# Mutating a minibinder against D-aminoacyl-tRNA deacylase

The target, bacterial D-aminoacyl-tRNA deacylase: MRAVVQRVSSASVRVDGEVVGAFDGPGLVVLVGITHTDSADDAAALATKIWNLRILRDERSAADVDAPLLVISQFTLYADVRKGRRPSWGDAAPGPVSEPLYEEFCRVLRELGATVERGRFGADMAVDLVNDGPVTLVLDSGELTRRDTVRLG

The starting binder, 91 residues long: SSEEEEKYREALRETLAAEAAFIRKPKFRAKMKKYMGYTDKEIDEIVAEIENPKDPAETAENGIALILHVAGAAGARLRIRISKYGRLTIS

Computed backbone of the complex, before any changes:
Amino acid sequence: MRAVVQRVSSASVRVDGEVVGAFDGPGLVVLVGITHTDSADDAAALATKIWNLRILRDERSAADVDAPLLVISQFTLYADVRKGRRPSWGDAAPGPVSEPLYEEFCRVLRELGATVERGRFGADMAVDLVNDGPVTLVLDSGELTRRDTVRLG
Amino acid sequence: SSEEEEKYREALRETLAAEAAFIRKPKFRAKMKKYMGYTDKEIDEIVAEIENPKDPAETAENGIALILHVAGAAGARLRIRISKYGRLTIS
């Protein structure tokens, strides 16, 4: 399970012109991608890591300051389309497999105490955000399972 | 099905095309130079990789992260559009 994590000062998501999730103030936008080999353990590990990352002001985590998260499912993070290769979805999970794991990721965050805003899985979405500094991370649960690895921007 | 698989493949190609187009915008190129210290040569190399990626999914992910990171340094507001099949565009 992979995520792109962006520090923001506000965020919202619209589906069919309607806001379905939003927050004002310091928080995180999380673009999460799921592969067919992911498990509930991958979701829990990645959610726990993101919740405790000290990437907010004064090296505080979302947990330290009760920062909200906007969590968006994004499949193209795992799609493989190389020159001279036939693309396959062997790495990217189909909607019926990925939706339960997306829900598990969000559920683990909520059990940890997070305010979780989210889009609509499988819908066309418009995400508006205001960046809060050059803080962007790319995380992979496979690396967290074997070794703790954090990229700080 | 193979029809749905083609829609996901097309969404990835469109995402890469959109990232390359966004990075080519004169205003964004100027932000890369001003806030991140990129040279014109480095920017051209990034665009070339996005246009001919060895690993399209990894390159698309890195391109999204780069755009967000540069926009963050500039304090810019962004809109991200995500389609049903995961086509991602930034404006």

The binder's strand 1 pairs backbone to backbone with target Met125, Val127 and Leu129. Its helix 4 lies across target Arg2, Val4, Gln6, Leu77, Pro134 and Val138, while helix 1 meets target Phe75, Thr76 and Trp89. All structures and outcomes here are predictions from a structural model, plausible but untested by experiment.

## p.Glu61Val

What happens when valine replaces a glutamate in binder helix 4? Predicted affinity rises, and p.Glu61Val becomes the running best. Glu61 lies against target Arg2, Val4, Leu77 and Val138, and valine keeps all but Val4. This mostly nonpolar patch probably suits hydrocarbon better than a carboxylate, which is costly to take out of water.

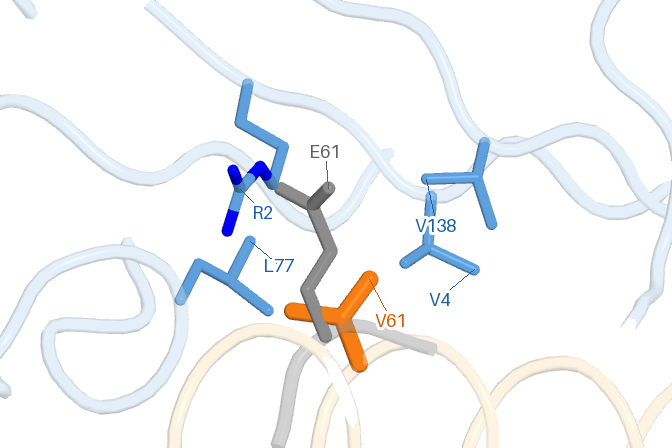
p.Glu61Val, with the old side chain gray, the new one orange, and target Arg2, Val4, Leu77 and Val138 blue. Throughout, dashed lines are the polar contacts of just the one model drawn; some don't hold up in repeat predictions, and the text doesn't count them.

## p.Lys31Arg/p.Val61Met/p.Ser83Thr

How do these three mutations fare together? The design is superior by the score, and all three carry forward. Binder Met61 keeps valine's partners, target Arg2, Leu77 and Val138. Binder position 31 has no lasting target contact either way, and position 83 still only grazes target Ala123 and Asp124. Flexible methionine may fit the patch better, but no single mutation can be credited.

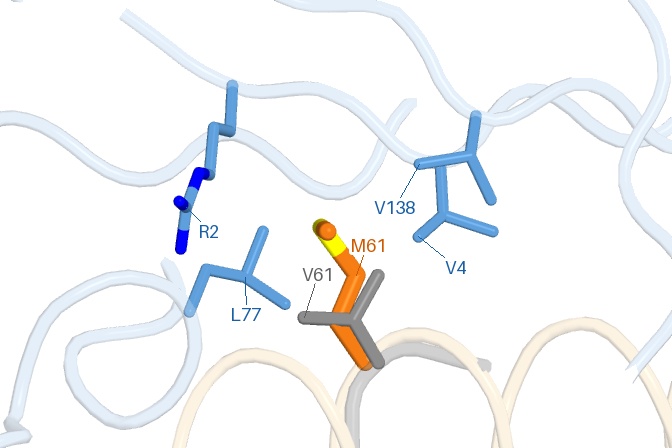
p.Val61Met beside target Arg2, Val4, Leu77 and Val138.

## p.Glu42Trp

Does tryptophan suit binder helix 3? Predicted affinity falls, so the running best stays. Binder Glu42 forms a salt bridge with target Arg151, whereas tryptophan finds no stable partner. Losing the charge pair is the likely cost.

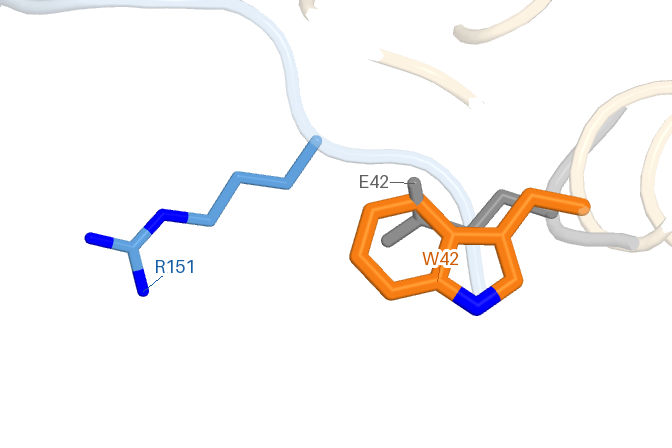
p.Glu42Trp with target Arg151.

## p.Leu66Thr

What about a smaller, polar residue in binder helix 4? The score is about level, and p.Leu66Thr is set aside. Leucine only brushes target Leu152 and threonine makes no persistent contact, so there seems little to lose.

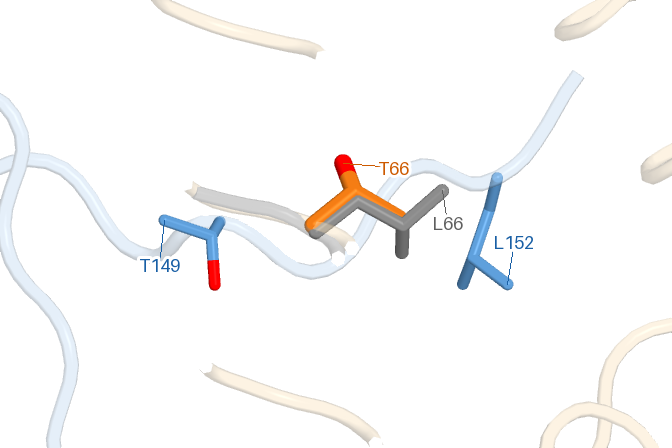
p.Leu66Thr near target Thr149 and Leu152.

## p.Ile82His

How does histidine do in binder strand 1? It is predicted to destabilize the complex greatly and is dropped. His82 keeps isoleucine's backbone pairing with target Met125, packs against target Gln74 and Met125, and adds hydrogen bonds to target Gln74 and the Ser73 backbone. Those bonds may not repay the cost of burying a polar ring.

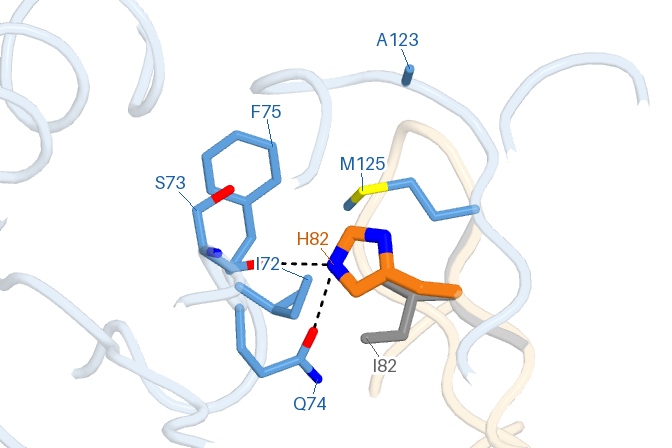
p.Ile82His among target Ile72, Ser73, Gln74, Phe75, Ala123 and Met125.

## p.Ile80Glu

What does a negative charge do in the same strand? This design is far inferior by the score and is discarded. Binder Ile80 pairs through its backbone with target Val127. The model cannot place the mutant reliably, so its contacts are unknown, though a charge beside target Val127 and Leu129 is a plausible problem.

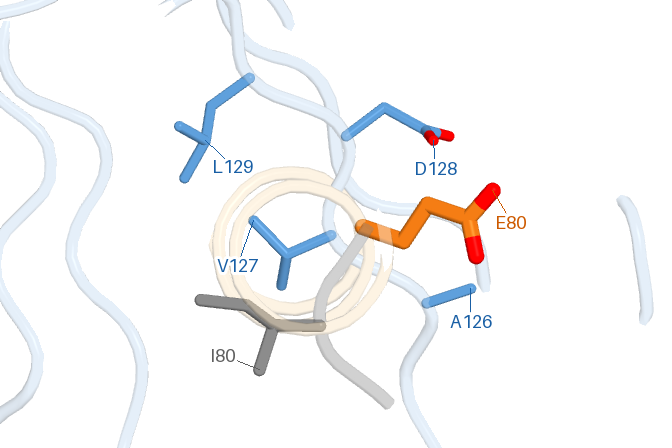
p.Ile80Glu laid onto the earlier design's pose, with target Ala126, Val127, Asp128 and Leu129.

## p.Leu12Lys

Does lysine in binder helix 1 make a difference? Predicted affinity hardly moves, and leucine stays. Lys12 preserves the packing on target Thr76, adding a salt bridge to target Asp80 and a hydrogen bond to the target's Tyr78 backbone. Perhaps these merely replace interactions with water.

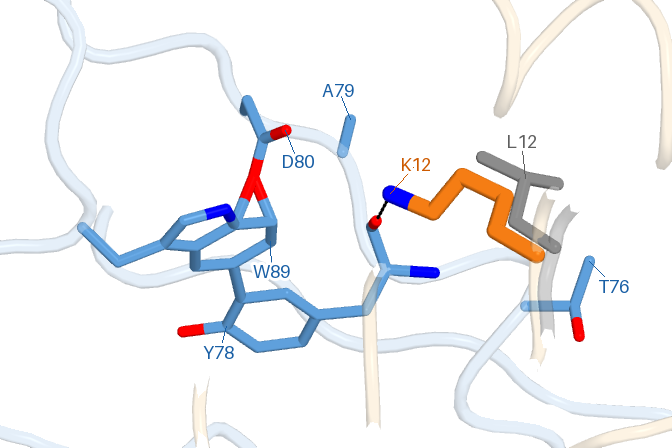
p.Leu12Lys with target Thr76, Tyr78, Ala79, Asp80 and Trp89.

## p.Met61Phe

How does an aromatic ring compare at binder position 61? It is inferior by the score, so methionine remains. Phenylalanine adds target Ala3 and Val4 to methionine's partners, but binder Leu12 loses its packing on target Thr76. The rigid ring may shift the binder instead of settling into the patch.

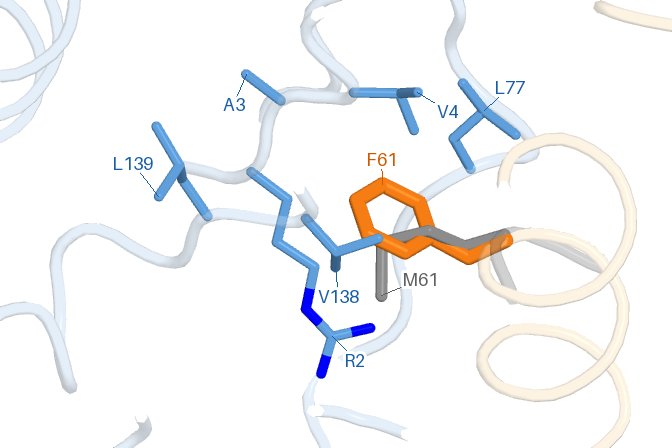
p.Met61Phe against target Arg2, Ala3, Val4, Leu77, Val138 and Leu139.

## p.Ile82Gln

What does glutamine do at binder position 82? Predicted affinity falls, and isoleucine is retained. Like histidine, glutamine keeps the pairing with target Met125 and hydrogen-bonds to target Ser73 and Gln74, while binder Gly86 loses its bond to Gln74. Both results suggest that this spot prefers a nonpolar side chain.

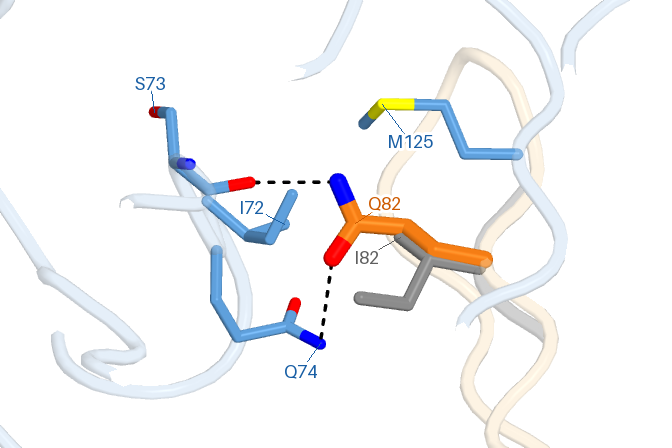
p.Ile82Gln with target Ile72, Ser73, Gln74 and Met125.

## p.Glu42Asp/p.Ala65Glu/p.Arg79Pro

What comes of combining these three mutations? They are predicted to destabilize the complex severely, and none is kept. Binder positions 42 and 79 lose their salt bridges to target Arg151 and Asp128, respectively. Binder Glu65 presses a charge against target Thr136, Val138 and Val150, where alanine made only light contact. Proline also tends to disrupt strands. Any of these could contribute.

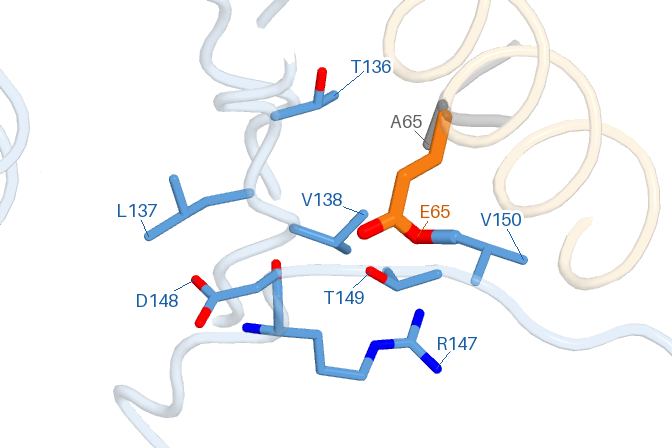
p.Ala65Glu beside target Thr136, Val138 and Val150 and their neighbors.

## p.Arg79Trp/p.Arg81His/p.Gly86Asn

How do these mutations in the binder's two strands turn out? The design is inferior by the score and goes no further. Binder Trp79 touches target Asp128 without arginine's salt bridge, and position 81 still just skims target Met125 and Ala126. Binder Asn86 trades glycine's hydrogen bond to target Gln74 for packing on Gln74 and Phe75. Binder helix 1 also loses contacts, so the cause cannot be isolated.

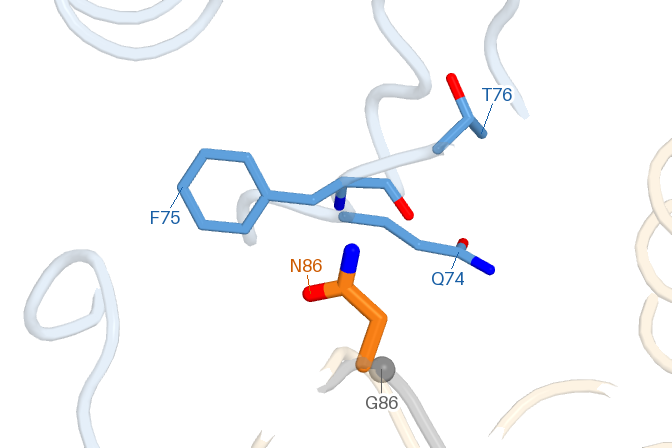
p.Gly86Asn with target Gln74, Phe75 and Thr76.

## p.Ile80Lys

What about a positive charge at binder position 80? Predicted affinity falls steeply, and the running best stands. The backbone pairing with target Val127 survives, but binder His69 loses its hydrogen bonds to target Pro134 and Thr136. Since both charges fare badly, the nonpolar surroundings probably call for a hydrophobic residue.

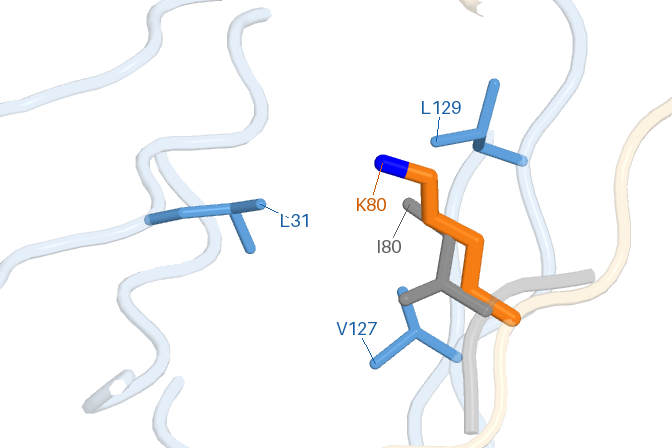
p.Ile80Lys near target Leu31, Val127 and Leu129.

## p.Leu16Asn/p.Ala57Pro/p.Glu58Asp

What do these mutations in binder helices 1 and 4 do? The score is essentially unchanged, and they are not adopted. Binder position 16 has no regular target contact before or after. Binder position 57 leaves target Tyr78 and Ala79, position 58 no longer grazes target Arg2, and Met61 loses its packing. The contacts do not explain the level result.

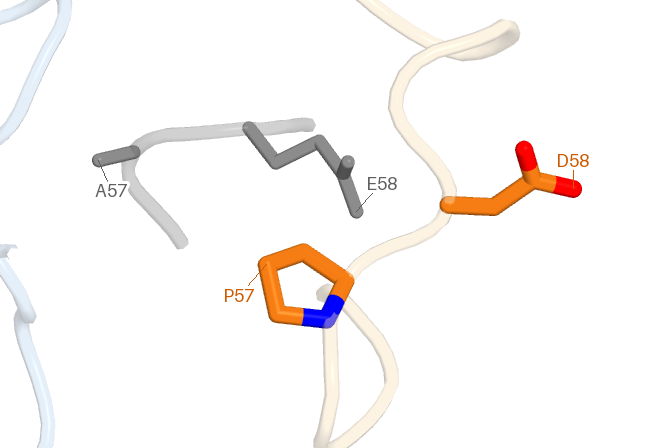
p.Ala57Pro/p.Glu58Asp, with the old binder laid onto the new pose and no target residue close enough to draw.

## p.Leu66Gly

What if binder position 66 has no side chain? Predicted affinity holds about steady, and the running best is unchanged. Glycine lies loosely near target Val150 and Leu152, much as leucine did near Leu152. As with threonine, this suggests a peripheral position.

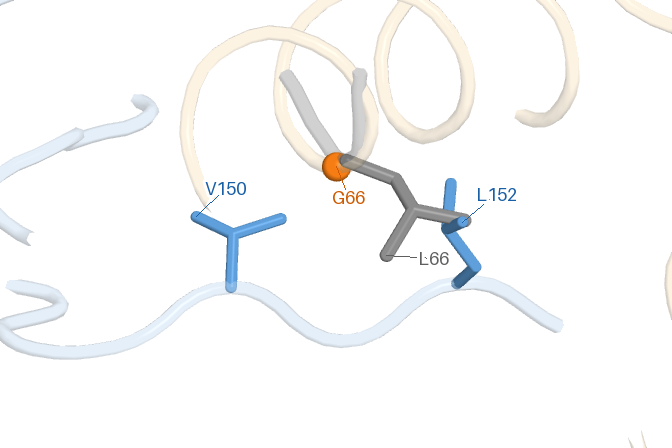
p.Leu66Gly near target Val150 and Leu152.

## p.Ala57Tyr

Does a large ring at binder position 57 matter? The design is roughly equal by the score, so alanine stays. Alanine touches target Tyr78 and Ala79, while tyrosine reaches target Arg2, Leu77 and Tyr78. The broader contact brings no evident advantage.

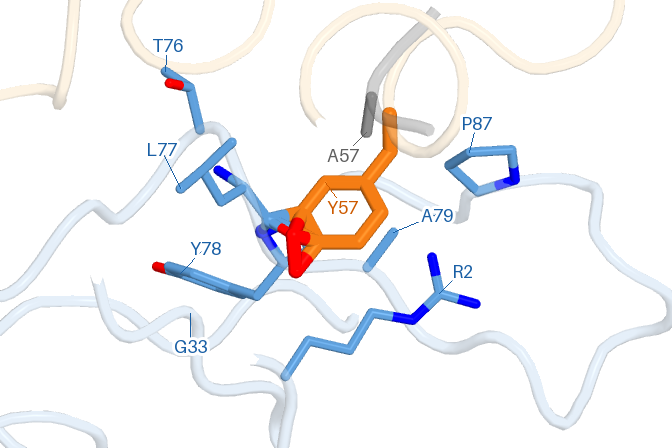
p.Ala57Tyr with target Arg2, Leu77, Tyr78, Ala79 and nearby residues.

## p.Leu78Ser

How does serine fare in binder strand 1? It is predicted to stabilize the complex, and p.Leu78Ser joins the running best. Ser78 keeps leucine's backbone pairing and packing with target Leu129 and adds a hydrogen bond to target Asn131. A small hydroxyl with a ready partner may explain the gain, although contacts also shift elsewhere.

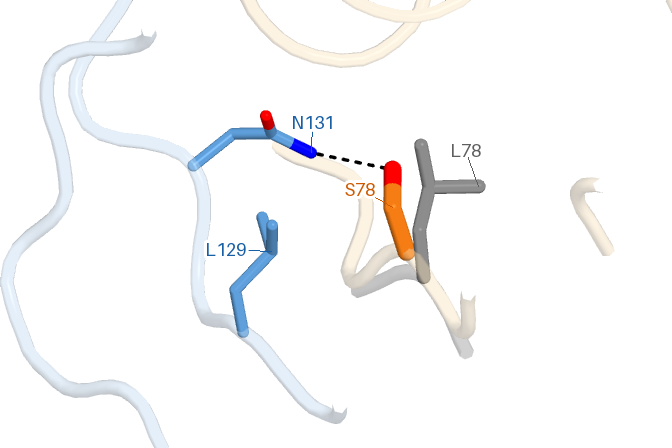
p.Leu78Ser with target Leu129 and Asn131.

## p.Thr39Glu

What does an added charge in a binder loop do? Predicted affinity is much the same, and threonine is kept. Neither residue makes sustained contact with the target, which probably explains the indifference.

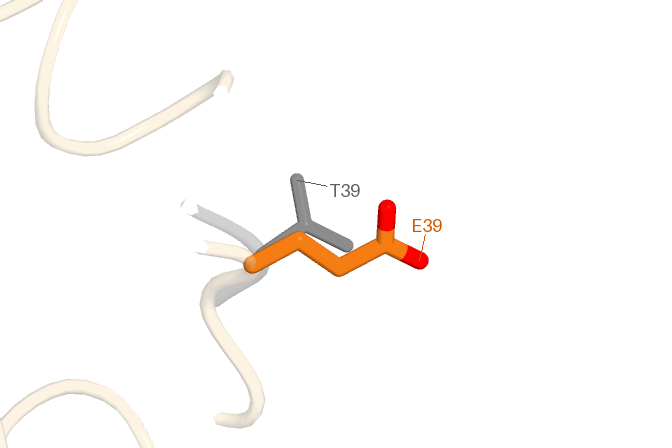
p.Thr39Glu, with no target residue close enough to draw.

## p.Ala65Met

What follows from methionine at binder position 65? The design is far inferior by the score and is not kept. Alanine lightly touches target Val4, Thr136 and Val138, whereas methionine pushes against target Thr136, Val138 and Val150. Glutamate here was also part of a much poorer design, consistent with a gap too tight for long side chains.

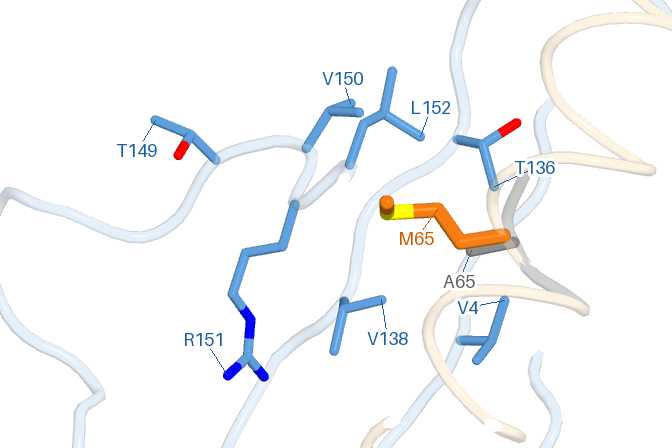
p.Ala65Met among target Val4, Thr136, Val138, Val150 and neighboring residues.

## The final design and the target's preferences

The best design overall carries p.Lys31Arg/p.Glu61Met/p.Leu78Ser/p.Ser83Thr. It is far superior to the start by the score, and its interface is predicted with confidence.

Its sequence: SSEEEEKYREALRETLAAEAAFIRKPKFRARMKKYMGYTDKEIDEIVAEIENPKDPAETAMNGIALILHVAGAAGARSRIRITKYGRLTIS

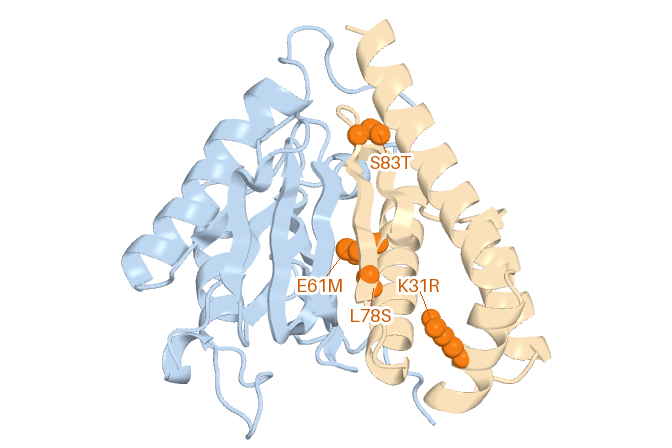
The final complex, with the target pale blue, the binder pale orange and side chains that differ from the start as orange spheres.

The predictions favor a binder strand whose positions 78, 80 and 82 pair with target Leu129, Val127 and Met125. They prefer nonpolar isoleucine at 80 and 82, and serine at 78, within reach of target Asn131. In binder helix 4, they favor valine or methionine at 61, against target Leu77 and Val138, and a small alanine at 65.

Binder Glu42, which can pair with target Arg151, appears worth keeping. So may binder Arg79, opposite target Asp128, though it changes only alongside other mutations. Binder positions 12, 39, 57 and 66 tolerate the substitutions tried.

The predictions argue against charge at binder position 80, polar side chains at 82, glutamate or an aromatic ring at 61, and bulk at 65, even where these add contacts.